Side-chain swaps in a nanobody against a DUF6916 protein

The target was a DUF6916 domain-containing protein from the Telluria group.

Target sequence: MSTVVSYFQARLGAEFLIAGSALSLVLTEVQPTANPCAFALTFQGPATPELEQQTIILERNGDDAIAIFIVPAGCNSAGMLYHAVFNN

Starting nanobody sequence: EVQLLESGGGEVQPGGSLRLSCAASGFTFSRYYMSWYRQAPGKQREWVSTILPDGGTHYAESVKGRFTISRDNAKNTLYLQMSSLRAEDTAVYYCAKHEEIGGVVFLGGNAYWGQGTLVTVKP

Structure prediction before any mutation:
Amino acid sequence: MSTVVSYFQARLGAEFLIAGSALSLVLTEVQPTANPCAFALTFQGPATPELEQQTIILERNGDDAIAIFIVPAGCNSAGMLYHAVFNN
Amino acid sequence: EVQLLESGGGEVQPGGSLRLSCAASGFTFSRYYMSWYRQAPGKQREWVSTILPDGGTHYAESVKGRFTISRDNAKNTLYLQMSSLRAEDTAVYYCAKHEEIGGVVFLGGNAYWGQGTLVTVKP
């Protein structure tokens, strides 16, 4: 069975809809952390609205929805960045 | 053994209300994501609503504003208050307990399911 990391690696660059909203996030990075059992995700969101840390439900055509905890991680010229950490 | 028992289904007129209950046992209820799903005849099972351990709630667009999910951790019971019911809400409604995998909850896999309760909204 594929791991959680492989699930997200297969979806690098994919757009996820935040359930119950018109907002989308794009998965731009799946990176190891200092903890070798943990991986970090980076999601690119729009400049507004700025989301506080929270659990969101992400939807994507052809995939079951997922719930994941995100934390604001700064911004760039395209908008807000969010991180999520998961164990593999 | 995880057990989930739905109740409260029945027949109702359009615009009516029902409250569904799901009695849970065999696990520490307050620690888990809990959801309602529904399946209409001839259709795939469809996510309706999820409540988080911290009380945060999420809804499918088709039910947002009409359905309210809640939980009573003292009674190990999950609820779905349905109002403004429509013919398209007719379905068997299922309670689900979700497992967290590495900080992610997959809504549709790795779940325990009840046997369902039928809701019929008469035309």

All structures and binding outcomes described here were predicted by computation, and none was measured in an experiment.

The first mutant took the starting nanobody as its template, the best design so far, and made two CDR2 swaps, Thr50→Trp and Leu52→Thr. Thr50 had rested against target Ile57 and Leu52 against target Thr55, both on one strand. Think of the pair as a predicted downgrade to binding. The mutant could not be placed reliably on the target. Tryptophan may have crowded the strand, or the shorter threonine may have fallen short of it.

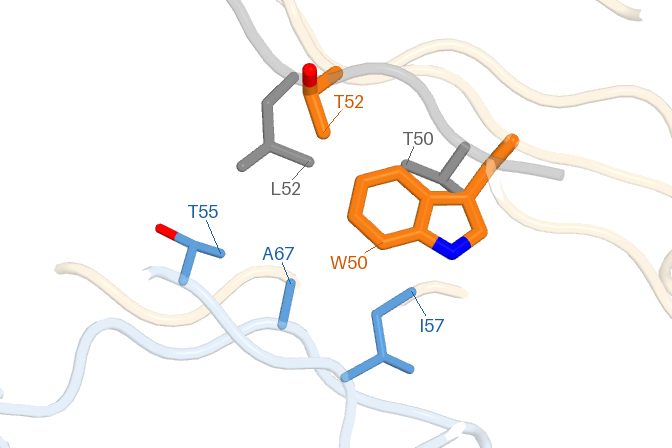
Thr50→Trp and Leu52→Thr, with old side chains in gray, new ones in orange, and target Thr55, Ile57 and Ala67 in blue. These views use one predicted model apiece and draw its polar contacts as dashes; the description keeps to bonds found in a majority of the models.

Tyr59→Arg in CDR2 came with Gly103→Leu in CDR3. The old residues had only grazed target Gly20 and Ala67, respectively. The prediction marked this mutant as probably a worse binder. Its position on the target was uncertain, so contacts offered no explanation. Glycine allows backbone shapes that other residues resist, and the loop may have needed one.

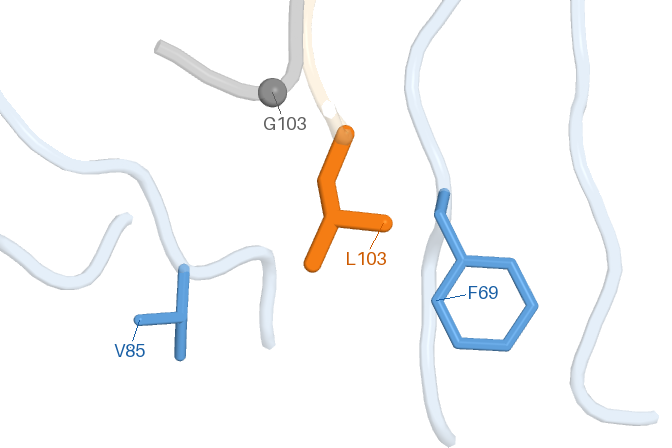
Gly103→Leu with target Phe69 and Val85.

Phe106→Leu and Leu107→Val shrank adjacent CDR3 side chains. Phe106 had lain against target Tyr7 and Ile66, while Leu107 had touched target Ile57 and Ala65 and shared a backbone hydrogen bond with the latter. The variant showed greatly reduced binding in the prediction. No dependable complex emerged. Both replacements were still hydrophobic, which suggested that size or shape mattered too.

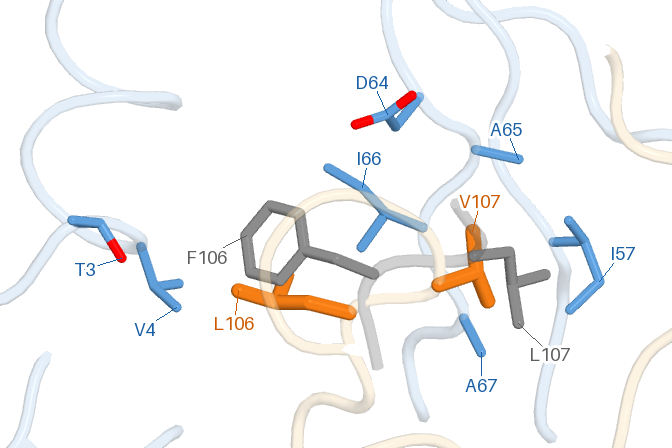
Phe106→Leu and Leu107→Val with target Val4, Ile57, Ala65 and Ile66.

Leu107→Tyr, made alone, put a phenol where leucine had met target Ile57 and Ala65. The calculation flagged a possible affinity loss. It gave no trustworthy arrangement of the two proteins. One plausible cost was the hydroxyl, which is hard to bury among nonpolar side chains without a hydrogen-bonding partner.

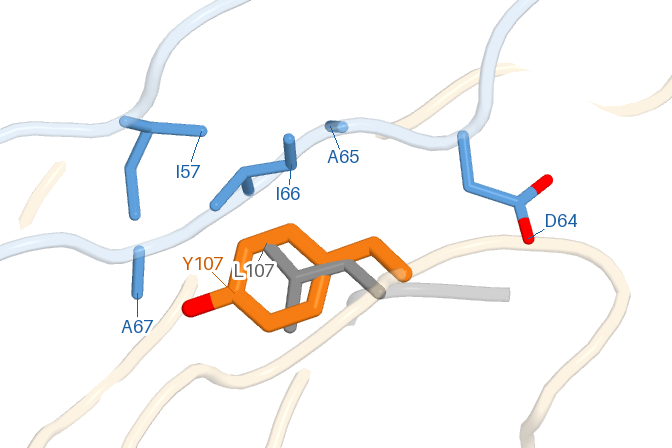
Leu107→Tyr with target Ile57 and Asp64 through Ala67.

Leu107→Ile changed the same contact with target Ile57 and Ala65, and Gly108→Ser replaced a glycine that had brushed target Asp64. Predicted recognition of the target was far poorer than in the template. The binding geometry was unresolved. Isoleucine branches closer to the backbone than leucine and may have fitted badly, although serine could also have restricted the loop.

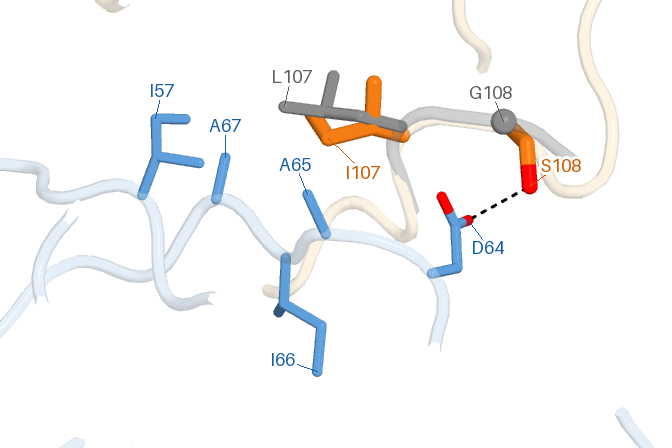
Leu107→Ile and Gly108→Ser with target Ile57, Asp64 and Ala65.

Tyr59→His was paired with Val105→Asn. Tyr59 had made only glancing contact with target Gly20, whereas the backbone of Val105, in CDR3, had hydrogen-bonded to that of target Ala67. These swaps amounted to a large downgrade in computed binding. No reliable placement was found. Valine favors an extended backbone more than asparagine does, so the pairing with the target strand may have suffered, though neither swap was tested alone.

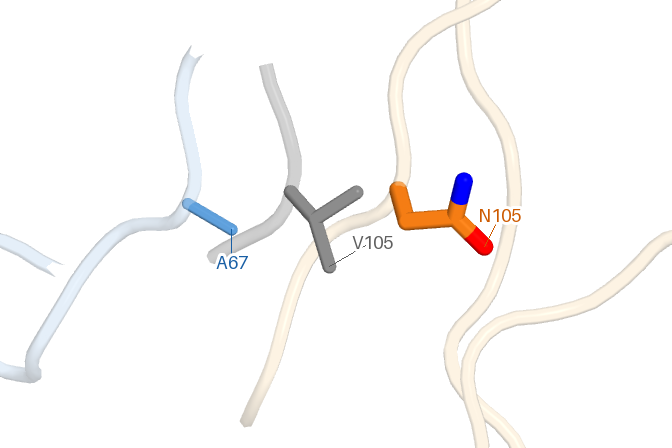
Val105→Asn, overlaid on the template's pose, with target Ala67.

Tyr33→Thr removed a CDR1 ring that had leaned on target Ala67. By the prediction, this was probably a neutral change. Threonine made no lasting contact with the target, which suggested that the ring had contributed little. The starting nanobody remained the template.

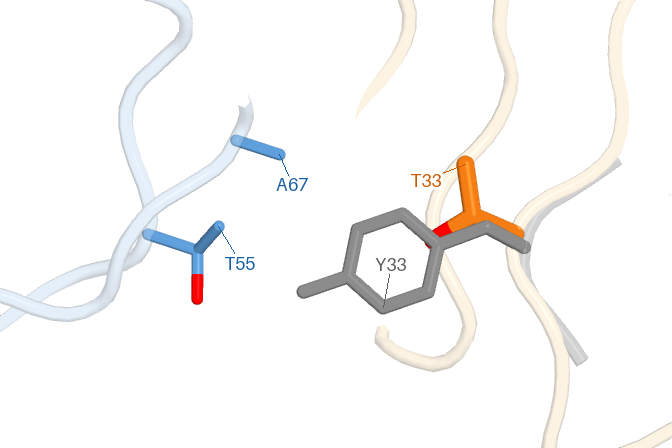
Tyr33→Thr with target Thr55 and Ala67.

Thr50→Trp returned, this time with Phe106→Met. Thr50 had touched target Ile57, and Phe106 had bridged target Tyr7, on a helix, and Ile66, on a strand. The variant showed much weaker modelled binding. Its contacts could not be assigned with confidence. Added bulk at position 50, a flexible chain in place of the ring at 106, or both could have been responsible.

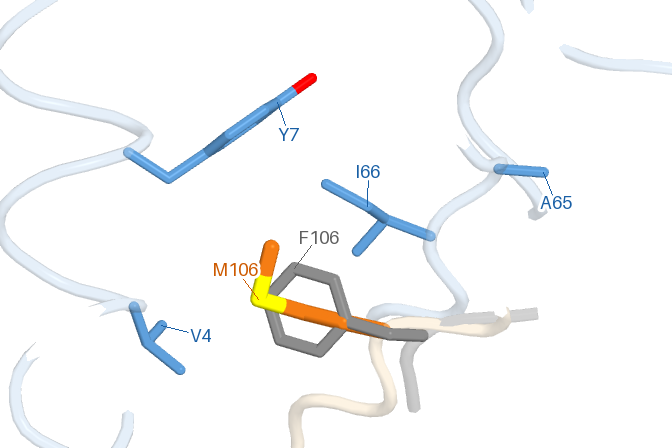
Phe106→Met with target Val4, Tyr7, Ala65 and Ile66.

Phe106→Ile changed only the ring that had lain against target Tyr7 and Ile66. The prediction flagged a possible affinity loss, and a large one. The mutant found no convincing seat on the target. As a single swap, it implied that hydrophobic character alone was insufficient here, perhaps because spanning helix and strand took a broad, flat ring.

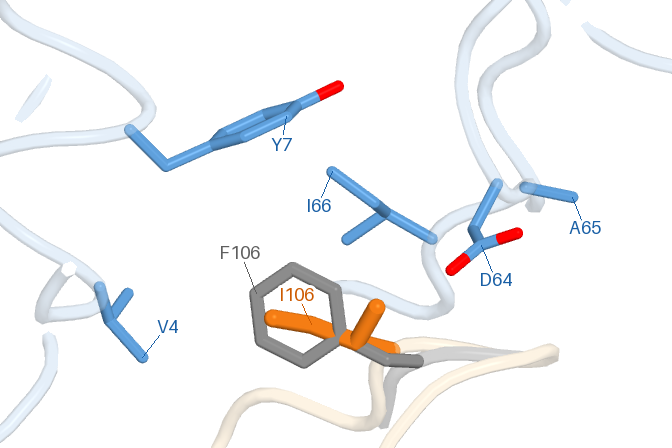
Phe106→Ile with target Val4, Tyr7 and Ile66.

Leu107→Phe placed a plain aromatic ring where leucine had touched target Ile57 and Ala65. In this mutant, predicted recognition of the target improved over the template. Phenylalanine kept those contacts and the backbone hydrogen bond to Ala65, and also reached target Ile66 and Ala67. Nearby, binder Val105 settled against target Ala67 and binder Phe106 against target Val4. The ring probably covered more of the nonpolar surface than leucine, without the burden of tyrosine's hydroxyl. This mutant became the template.

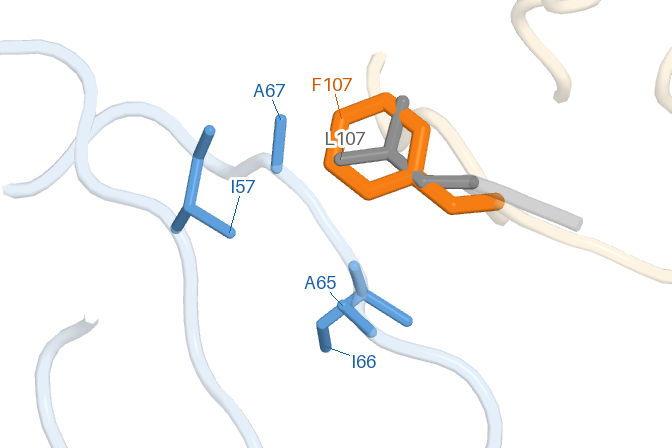
Leu107→Phe with target Ile57, Ala65, Ile66 and Ala67.

Phe107→Gln put a polar amide in place of the ring covering target Ile57 and Ala65 through Ala67. Think of this swap as a steep downgrade to expected binding. No well-defined complex was obtained. Glutamine likely gave up the hydrophobic packing and found little to hydrogen-bond with in return.

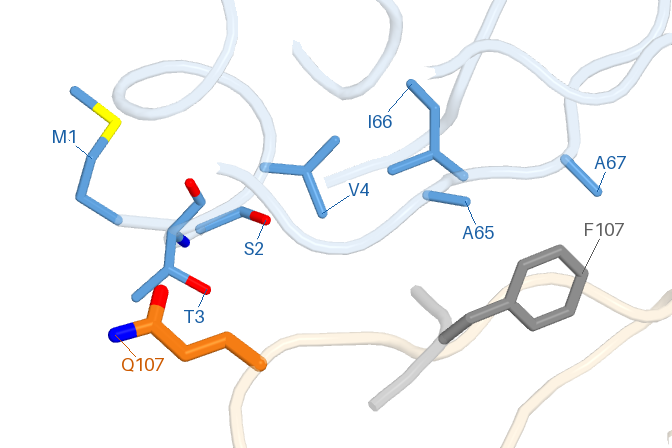
Phe107→Gln, overlaid on the template's pose, with target Met1 through Val4 and Ala65 through Ala67.

Gly108→His and Gly109→Arg added side chains at two CDR3 positions that had only skimmed Asp64, in a target loop. The computed verdict was that this was probably a better binder. His108 lay against Asp64 and hydrogen-bonded to it through both side chain and backbone. Arg109 made a backbone hydrogen bond to the same aspartate and also bonded to target Thr3. The packing of binder Val105 on target Ala67 and of binder Phe106 on target Val4 was lost. The new polar contacts around the acidic residue seemed to outweigh that, and both swaps entered the template.

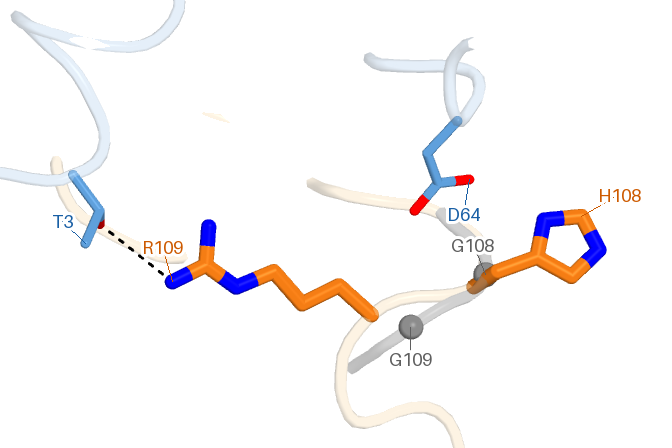
Gly108→His and Gly109→Arg with target Thr3 and Asp64.

Tyr59→Ile was combined with Gly103→Val. Tyr59 had scarcely met target Gly20, and Gly103 had lightly touched target Ala67 and Phe86. The variant showed sharply reduced predicted binding. Its orientation on the target was unclear. Both mutants that replaced Gly103 had now fared poorly, consistent with a need for glycine in the loop, but each had also lost Tyr59.

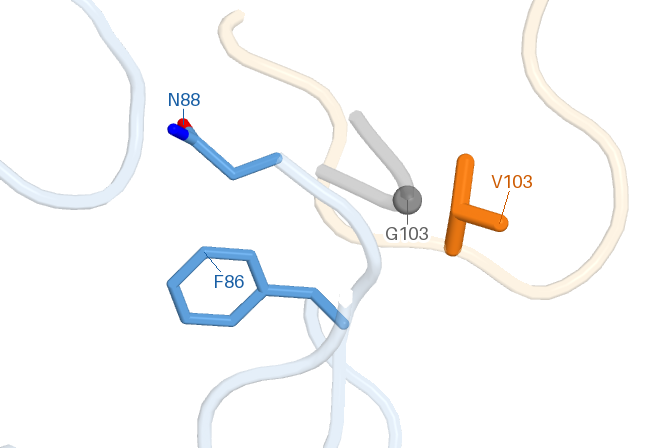
Gly103→Val with target Phe86 and Asn88.

Tyr33→Phe took the hydroxyl from a residue touching target Thr55 and Ala67, and Phe107→Leu restored leucine where the ring had covered target Ile57 and Ala65 through Ala67. The pair was flagged for a possible large loss of computed affinity. Phe33 kept only Ala67, and Leu107 held its backbone hydrogen bonds but no longer reached Ile66 or Ala67. Binder His58 gained a hydrogen bond to the backbone of target Thr55 and a contact with target Ile56, apparently without compensating. The earlier single swaps made position 107 the likelier cause.

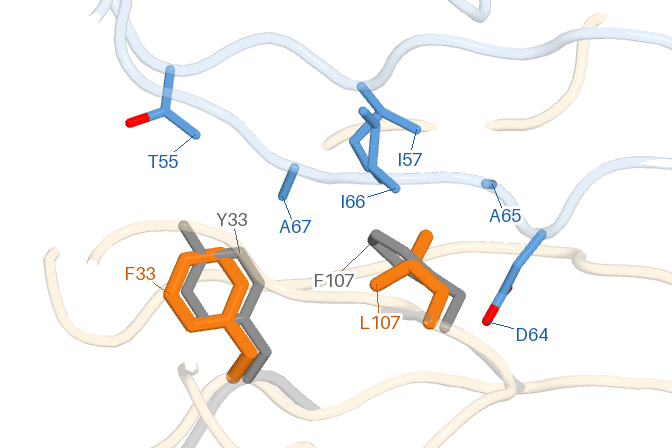
Tyr33→Phe and Phe107→Leu with target Thr55, Ile57 and Asp64 through Ala67.

Phe107→Leu was then joined by His108→Gly, replacing both the ring over target Ile57 and Ala65 through Ala67 and the histidine bonded to target Asp64. Modelled recognition was far poorer than in the template. Leu107 lost target Ile66 and Ala67 and a backbone hydrogen bond to Asp64, which Gly108 hardly reached. Binder Val104 also came away from target Phe8 and Ile66, hinting that the two replaced residues had helped seat the wider loop.

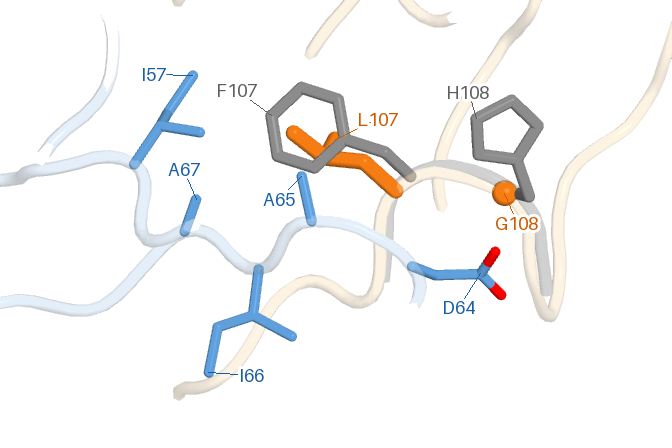
Phe107→Leu and His108→Gly with target Ile57 and Asp64 through Ala67.

His108→Lys and Asn110→Asp introduced opposite charges into CDR3. His108 had packed against and hydrogen-bonded to target Asp64, while Asn110 had made no persistent target contact. Think of these swaps as a large upgrade to predicted binding. Lys108 kept the packing and the backbone hydrogen bond but lacked histidine's side-chain bond, and Asp110 had no steady partner on the target, so the contacts did not explain the gain. Lysine's positive charge may have suited Asp64, or Asp110 may have steadied the loop. Both were carried into the template.

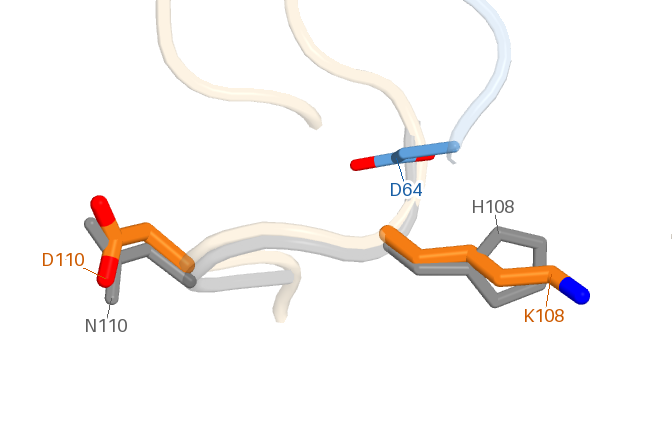
His108→Lys and Asn110→Asp with target Asp64.

Phe106→Ile and Phe107→Arg replaced two neighboring rings. In this template, Phe106 had touched target Val4, Tyr7 and Ile66, and Phe107 had covered target Ile57 and Ala65 through Ala67. The prediction marked the mutant as probably a much worse binder. It yielded no credible bound structure. Isoleucine at 106 had already been costly alone, and arginine probably added the penalty of a charge on a nonpolar patch.

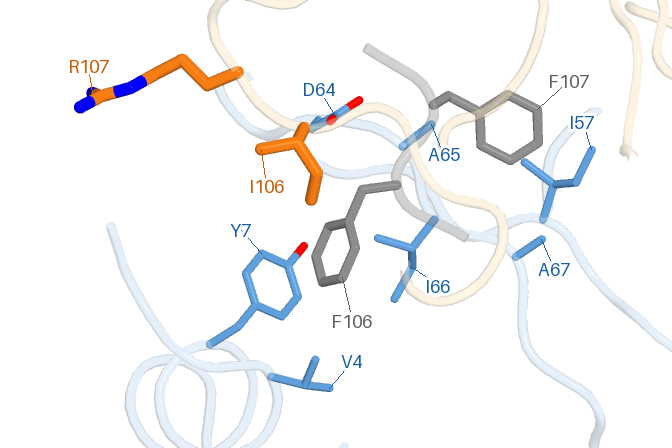
Phe106→Ile and Phe107→Arg, overlaid on the template's pose, with target Val4, Tyr7, Ile57 and Ile66.

Thr50→Phe and Val105→Trp enlarged the binder residue beside target Ile57 and the one whose backbone had paired with target Ala67. The variant showed far weaker binding in the calculation. Where it sat on the target remained uncertain. Either ring might have been too bulky to let the surfaces meet, and the template was kept.

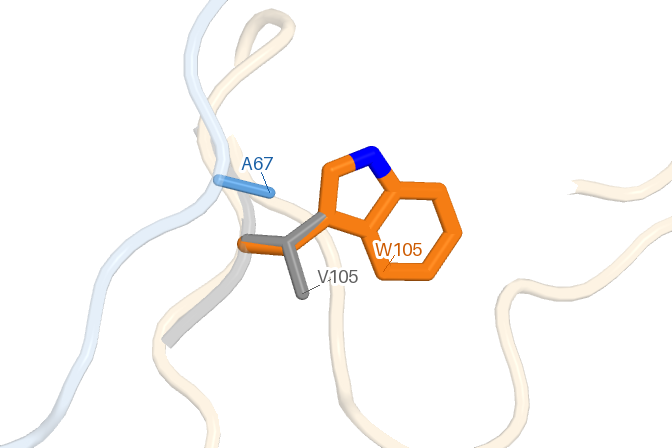
Val105→Trp with target Ala67.

The best design overall was the template carrying Leu107→Phe, Gly108→Lys, Gly109→Arg and Asn110→Asp. It was predicted to bind far better than the starting nanobody, with a confidently modelled interface.

Final nanobody sequence: EVQLLESGGGEVQPGGSLRLSCAASGFTFSRYYMSWYRQAPGKQREWVSTILPDGGTHYAESVKGRFTISRDNAKNTLYLQMSSLRAEDTAVYYCAKHEEIGGVVFFKRDAYWGQGTLVTVKP

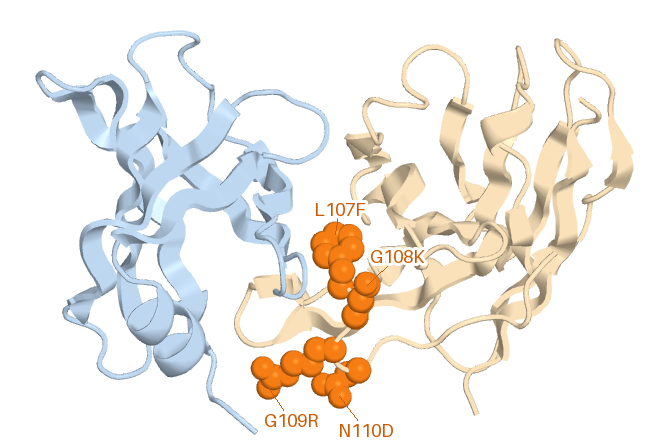
The whole final complex, with the target in pale blue, the binder in pale orange and the side chains that differ from the start as orange spheres.

The predictions favored a binder whose CDR3 ran along the target, pairing the backbones of binder Gly102, Val105 and Phe107 with those of target Asn87, Ala67 and Ala65, respectively. Hydrophobic side chains filled in around these bonds. Binder Val104 met target Val4, Phe8, Ile66, Ile68 and Phe86, and phenylalanine was the preferred residue among those tried at both 106 and 107. Beside target Asp64, the favored combination was lysine at 108 and arginine at 109, followed by aspartate at 110, although their separate contributions were unknown. Outside CDR3, binder Trp47, Thr50 and His58 gathered around target Ile57, binder Leu52 covered target Thr55, and binder Lys64 bonded to target Gly20. Position 33 tolerated threonine in the starting design.

The clearest things to avoid, by these predictions, were losing the ring at binder position 106 or 107 and placing a polar group at 107. Large aromatics at 50 and replacements of Leu52, Tyr59, Gly103 or Val105 also appeared only in mutants expected to bind worse, but each came with a second swap, so those cautions were less certain.